# Side-chain changes in a minibinder against a thiamine-binding protein domain

The target is a thiamine-binding protein domain-containing protein from Negativicutes.

Target sequence: MNTLIALCIAPCGTGDEYAADVAEIVDIIRRSGLKSRTNSMFTEIEGEWDEVMSVVKKATFHFAERGIRTEVIMKADIRPGHTNMMTRKVAAVEDILKK

Starting minibinder: GSSSSSSLYFFFFDPKKDKFDEDDLKEALEFAKKQGNKQAVKLIEKLLKSGGSFDAFMDAMKEVFGDEDASFEVFIFRDDDTGSYKVFLVLFNS

In silico complex, binder last:
Amino acid sequence: MNTLIALCIAPCGTGDEYAADVAEIVDIIRRSGLKSRTNSMFTEIEGEWDEVMSVVKKATFHFAERGIRTEVIMKADIRPGHTNMMTRKVAAVEDILKK
Amino acid sequence: GSSSSSSLYFFFFDPKKDKFDEDDLKEALEFAKKQGNKQAVKLIEKLLKSGGSFDAFMDAMKEVFGDEDASFEVFIFRDDDTGSYKVFLVLFNS
Repeated sequence: MNTLIALCIAPCGTGDEYAADVAEIVDIIRRSGLKSRTNSMFTEIEGEWDEVMSVVKKATFHFAERGIRTEVIMKADIRPGHTNMMTRKVAAVEDILKK
Repeated sequence: GSSSSSSLYFFFFDPKKDKFDEDDLKEALEFAKKQGNKQAVKLIEKLLKSGGSFDAFMDAMKEVFGDEDASFEVFIFRDDDTGSYKVFLVLFNS
């Protein structure tokens, strides 16, 4: 089933390492080959449920062995039979606003 | 929309054992039954029956949400003192 998520996984620590730690998470997501888009707050990911959730699991527990405090925020939008919701959701809103 | 309600469920997860806390799951099940949330009841019952691993949680969600448009939210916070995870799940009543 098509799965679109917005995901934020961030360490709670010193500012010196924050960006490097977040980059490790984004690297995991990008190496998955799933469609993704990173903004200032979240990384959006879209694909099949099993593939998306495999990436979420790996990213969520990435820092477990280092004892780093982490926060995970995820919002999921499940649309069976749909594709490219990452783009189409925004386009639908923009079309309404132009009318 | 505004006619649907949401329910919040809380579980500790032990990453070393790969298990959600069984007492938390039983408490959540009782709460879900009281709320009449059939999706939440189905999800938590499957998780209890399967041994409560993180993979079992994802599989249970797949089965519960697989046929219809759905949304849910997950928040996870690692506890510095114990290394366990606080997992919050937000589900909507149908």

Every structure and binding effect described here is a computational prediction, not a measurement.

## The paired strand and the third helix

Round 1 makes the changes A70Y, I76F and F77H, which greatly lower predicted affinity with the starting design as the baseline. All lie in the binder's third strand, where Ala70 and Ile76 form backbone hydrogen bonds with target Ile78 and Val72, and Phe77 rests against target Glu71. The variant cannot be placed reliably on the target. Larger rings may crowd the paired strands, but no single change can be blamed, and the baseline stands.

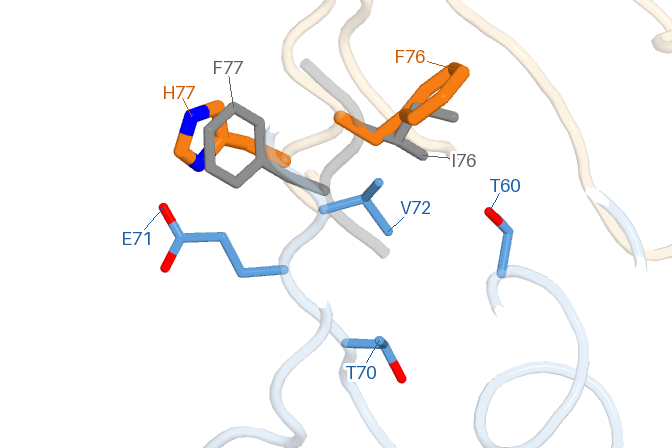
I76F and F77H near target Thr60, Thr70, Glu71 and Val72, with old side chains gray, new ones orange and target residues blue. Dashes in these pictures mark polar contacts in a single prediction; the text goes by what most predictions agree on, which may be fewer bonds.

Round 2 combines S50D, K62L and E68S, and predicted binding goes down. Binder Lys62, in the third helix, lies against target Trp49 and forms a salt bridge with target Asp50. Leucine keeps the tryptophan contact and reaches target Met1, but cannot pair with the acid. Since binder positions 50 and 68 have little or no contact, the lost bridge is a plausible, though unisolated, cause. The changes are dropped.

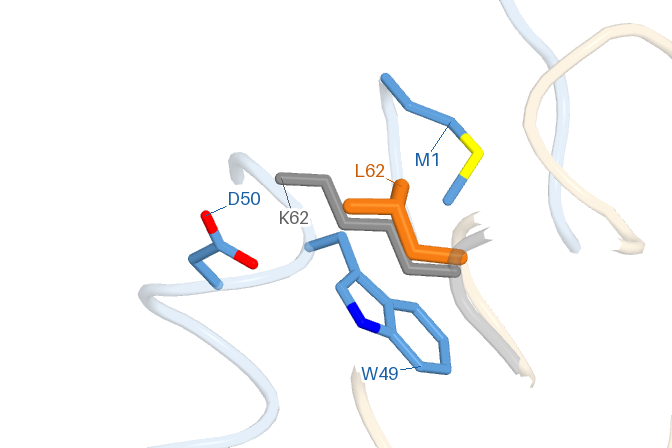
K62L beside target Met1, Trp49 and Asp50.

In round 3, the variant carrying F13H, F65N and E73Q is predicted to be a much weaker binder than the baseline. Binder Phe13 originally touches target Phe61, binder Phe65 grazes target Met1 and Ile78, and binder Glu73 bridges to target Lys75. The variant gives up both hydrophobic surface and a charge, but yields no dependable complex to show which matters, and it is discarded.

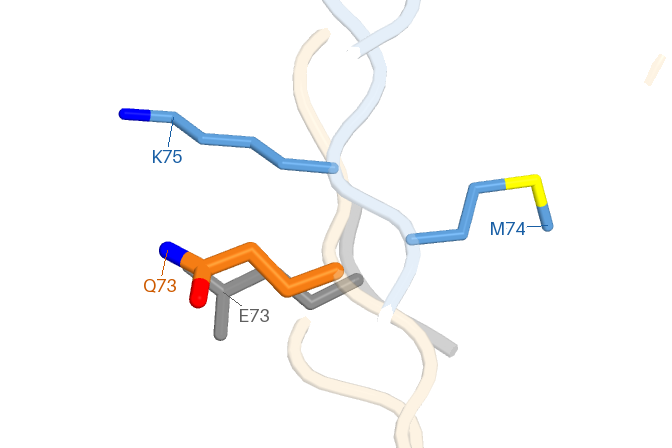
E73Q beside target Met74 and Lys75.

Round 4 tries K62F alone, which sharply lowers predicted affinity. The binding arrangement becomes uncertain, so the ring's contacts are unknown. Lysine offers a flexible hydrocarbon stem to target Trp49 and a positive tip to target Asp50. Neither phenylalanine nor leucine can supply both, which may explain the results at this position. Lysine stays.

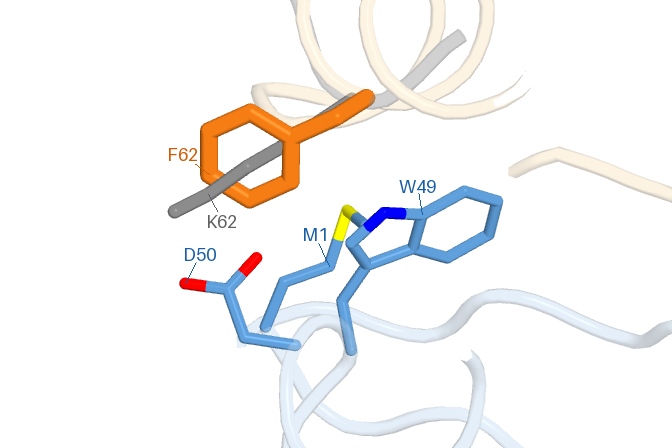
K62F beside target Met1, Trp49 and Asp50.

## The binder's helices and the middle of the strand

Round 5 introduces I44L, and predicted binding stays put. This position in the binder's second helix makes no persistent target contact with either side chain, so an exchange between similar hydrophobic residues presumably matters little. The baseline keeps isoleucine.

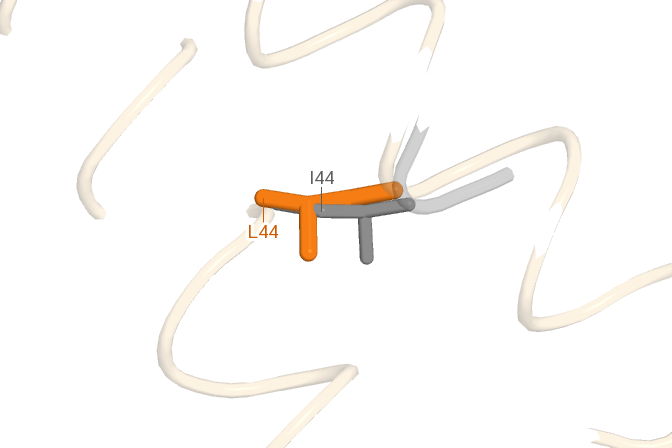
I44L in the binder, with no target residue close enough to be drawn.

The D55Q variant of round 6 is no different from the baseline in modelled binding. Binder Asp55, in the third helix, forms a salt bridge with target Lys57, and glutamine replaces it with a hydrogen bond. A neutral polar partner appears sufficient here, although the change is not carried forward.

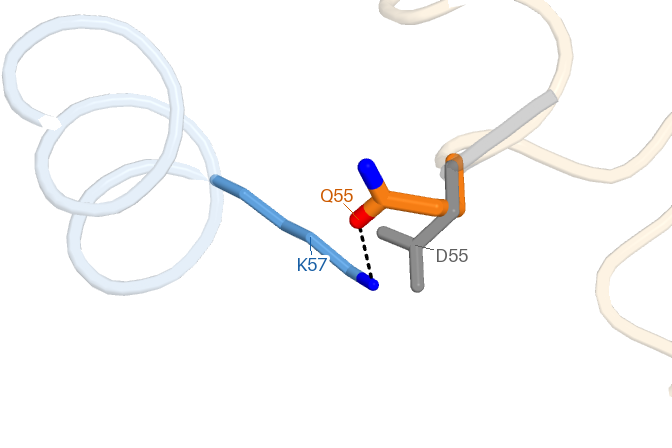
D55Q beside target Lys57.

In round 7, V74I keeps predicted affinity at baseline. Both residues, midway along the binder's third strand, pair with the backbone of target Met74 and pack against that residue. The extra carbon finds no new partner, and valine is retained.

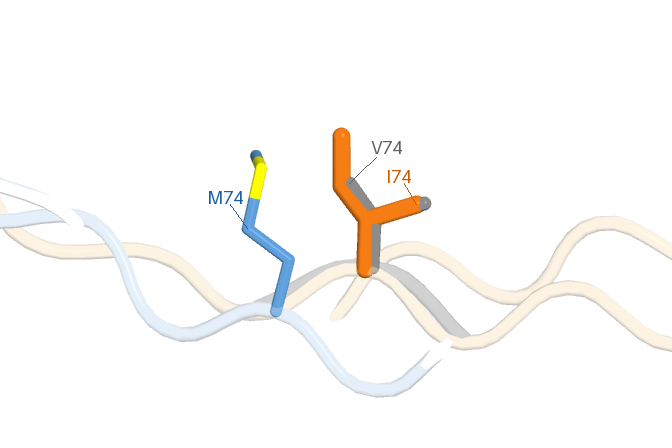
V74I beside target Met74.

## Along the strand toward target Arg69

Round 8 makes the change R78Y, and predicted binding goes up. Binder Arg78, near the end of the third strand, touches target Gly67 and pairs with the backbone of target Thr70. Tyrosine instead lies against target Arg69, while binder Tyr85 loses contact with target Phe61. The benefit may come from removing a positive charge near the target arginine and offering it a flat ring. This variant becomes the baseline.

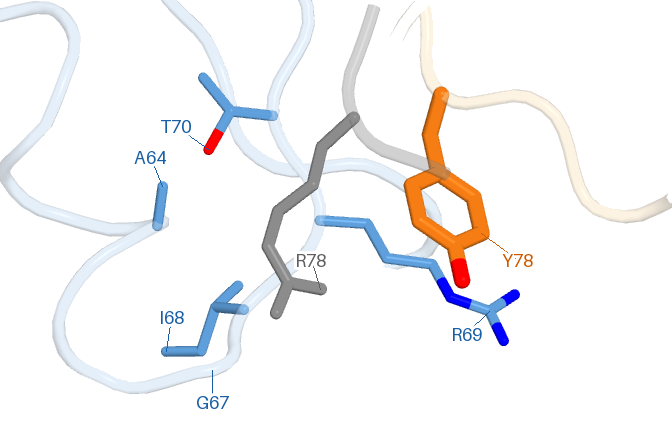
R78Y among target Ala64, Gly67, Ile68, Arg69 and Thr70.

The V74L variant of round 9 is predicted to bind about as well as this new baseline. Leucine preserves the backbone pairing and packing with target Met74. Elsewhere, binder Phe65 settles against target Met1 and Trp49, and binder Glu73 loses its bridge to target Lys75. The position seems tolerant of branched aliphatic residues, and the change is not adopted.

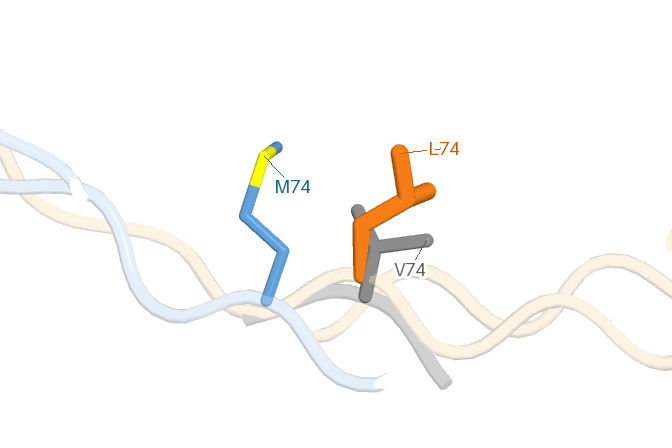
V74L beside target Met74.

With the R78Y design as the baseline, D80P raises predicted affinity in round 10. Binder Asp80, in the loop after the third strand, has a salt bridge with target Arg69, which proline trades for packing against target Gly67 and Arg69. Binder Tyr78 shifts from that arginine to target Ala64 and Gly67, and binder Ile76 reaches target Thr60. Proline restricts the backbone and may thereby seat this end of the strand closer to the target helix. The change joins the baseline.

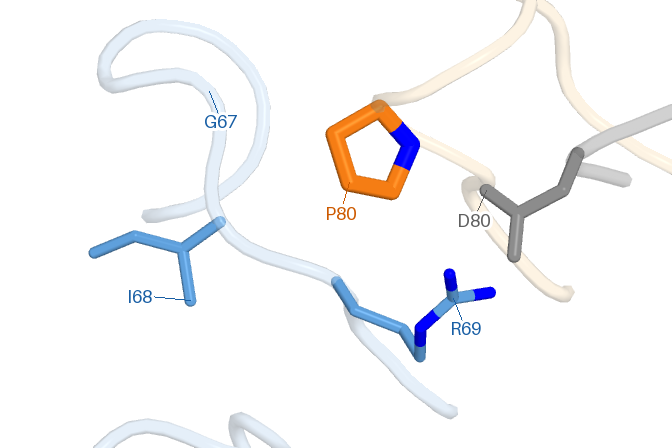
D80P near target Gly67, Ile68 and Arg69, with the old binder laid onto the new pose.

## Around target Trp49 and Phe61

Round 11 tests M58F, and computed binding holds steady. Binder Met58, in the third helix, contacts target Met53 and Lys57, and its backbone hydrogen-bonds to target Trp49. Phenylalanine keeps that bond and the methionine contact but packs against the tryptophan instead of the lysine, while binder Phe72 loses target Met74. The exchange looks roughly even, and methionine stays.

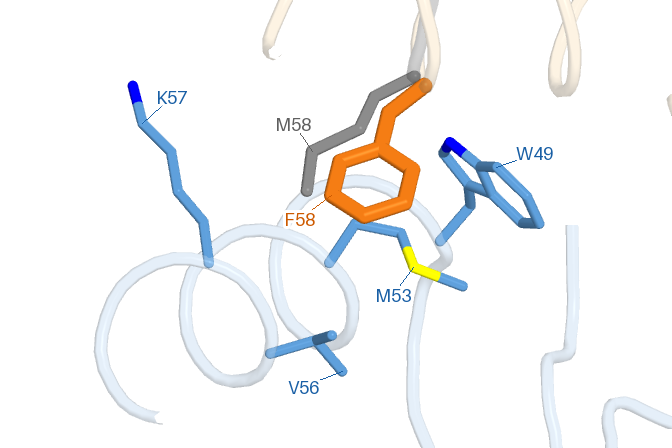
M58F among target Trp49, Met53, Val56 and Lys57.

In round 12, the variant with F65V, F77G and Y78L is a far weaker predicted binder than the baseline. Binder Val65 gains firmer contact with target Met1 and Ile78, but Gly77 gives up target Glu71. Binder Leu78 keeps the baseline's backbone bond to target Thr70 while losing the tyrosine's packing against target Ala64, Gly67 and Ile68. Lost surface and glycine's poor strand propensity could both contribute, which suggests that backbone pairing needs side-chain support. None of the changes is kept.

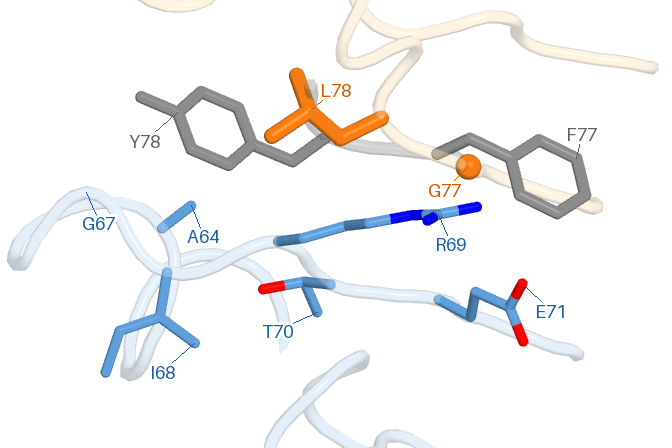
Y78L and F77G near target Ala64 and the stretch from Gly67 to Glu71.

Round 13 combines F65L, V74L and Y85M, which raise predicted affinity over the baseline. Binder Leu65 nestles against target Met1 and Trp49, where phenylalanine made only glancing contact with the target. Binder Leu74 keeps valine's interactions with target Met74, and binder Met85, in the fourth strand, retains target Phe61 but releases Ala64. Binder Pro15 also reaches that phenylalanine. V74L alone was neutral on an earlier baseline, which points toward the other changes or their combination without isolating a cause. All three are carried forward.

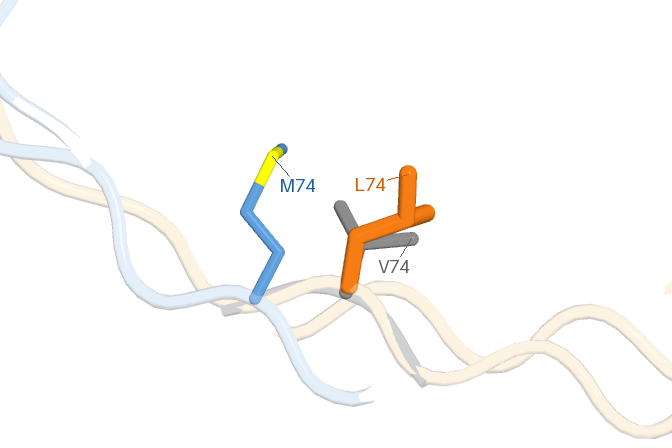
V74L, one of this round's changes, beside target Met74.

Round 14 introduces F54W, and predicted binding is essentially unchanged. In the binder's third helix, either ring lies against target Lys57 and Phe61. The larger indole adds no partner, and binder Ile76 loses touch with target Thr60. The site apparently accepts more bulk without rewarding it, so phenylalanine remains.

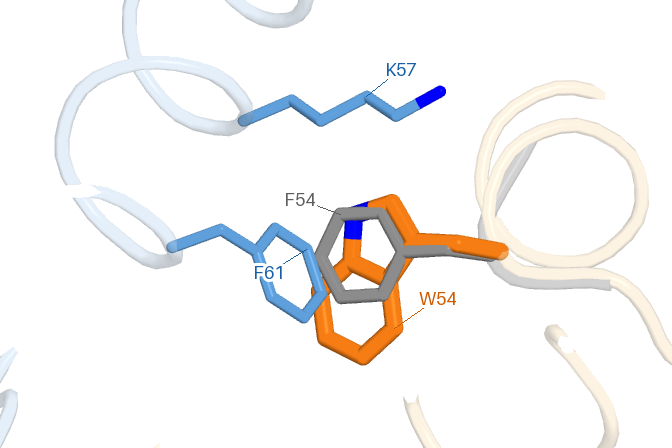
F54W beside target Lys57 and Phe61.

## The two faces of the paired strand

The round 15 variant, with M58F, F72N and D79W, is expected to bind far more weakly than the baseline. Binder Phe72 sits among target Trp49, Met74, Ala76 and Ile78, while binder Asp79 bridges to target Arg69. No trustworthy arrangement emerges for the variant. Because M58F was tolerated earlier, the likelier causes are a small polar asparagine in a hydrophobic cluster, the lost charge pair, or both. The baseline stands.

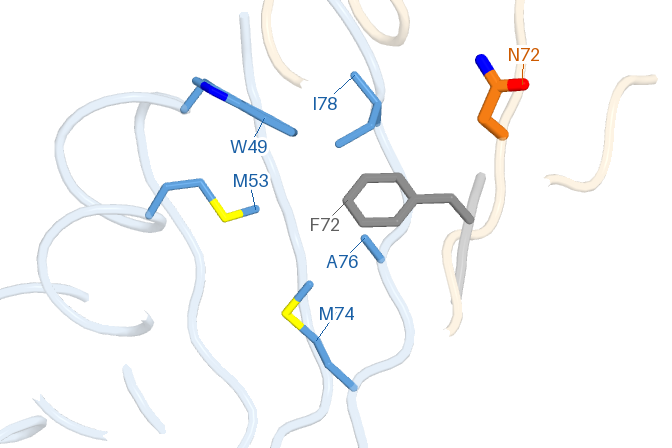
F72N among target Trp49, Met53, Met74, Ala76 and Ile78, with the variant laid onto the earlier design's pose.

In round 16, F77E keeps modelled affinity at baseline. Binder Phe77 rests against target Glu71, whereas glutamate forms a salt bridge with target Arg69 but brings its negative charge close to that same Glu71. Attraction may offset repulsion and lost packing, and the change is not retained.

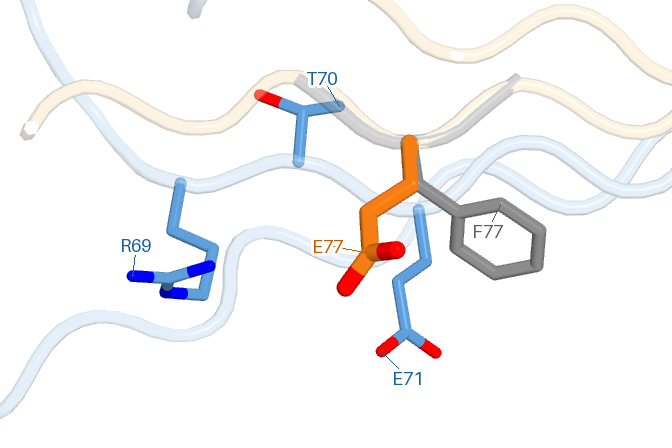
F77E beside target Arg69, Thr70 and Glu71.

Round 17 makes the change S71T, and predicted binding stays level. Binder Ser71, early in the third strand, only brushes target Ala76, while threonine packs against target Asp77. Threonine generally suits strands, but the added contact brings no evident benefit, and serine stays.

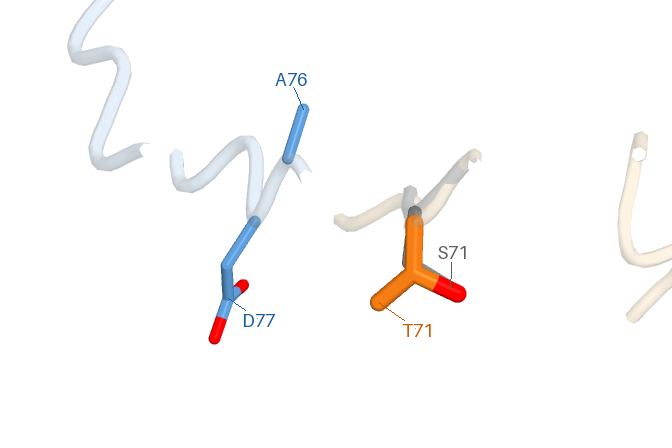
S71T beside target Ala76 and Asp77.

## The interface as a whole

The best design carries F65L, V74L, R78Y, D80P and Y85M. Its interface is modelled with confidence, and it is predicted to bind far better than the start.

Final sequence: GSSSSSSLYFFFFDPKKDKFDEDDLKEALEFAKKQGNKQAVKLIEKLLKSGGSFDAFMDAMKEVLGDEDASFELFIFYDPDTGSMKVFLVLFNS

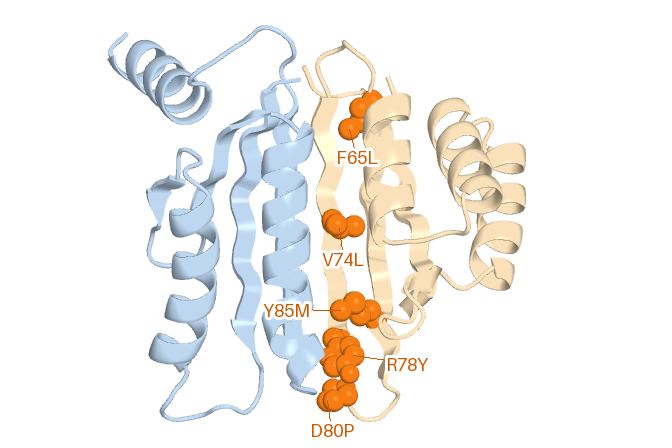
The whole final complex, with the target pale blue, the binder pale orange and side chains that differ from the start as orange spheres.

The predictions favor a binder strand whose positions 70, 72, 74, 76 and 78 pair with the target backbone from Ile78 back to Thr70. That strand does well with phenylalanine at 72, a branched aliphatic residue at 74 and isoleucine at 76, although 72 and 76 were changed only in combinations. The clearest individual gains come from tyrosine at binder position 78 and proline at 80, which cover the target surface from Ala64 to Arg69. Binder Asp79 and Asp81 complement that arginine's charge.

Beside the strand, the predictions favor hydrophobic cover for target Trp49 from binder Met61 and Leu65, and for target Phe61 from binder Phe13, Phe54 and Met85. Binder position 62 fares best as lysine, paired with target Asp50, whereas 55 accepts a neutral polar residue and 54 and 58 tolerate larger aromatic side chains. The changes to avoid are hydrophobic replacements for binder Lys62 and combinations that crowd the paired strand or exchange its neighboring and resident phenylalanines for polar residues or glycine.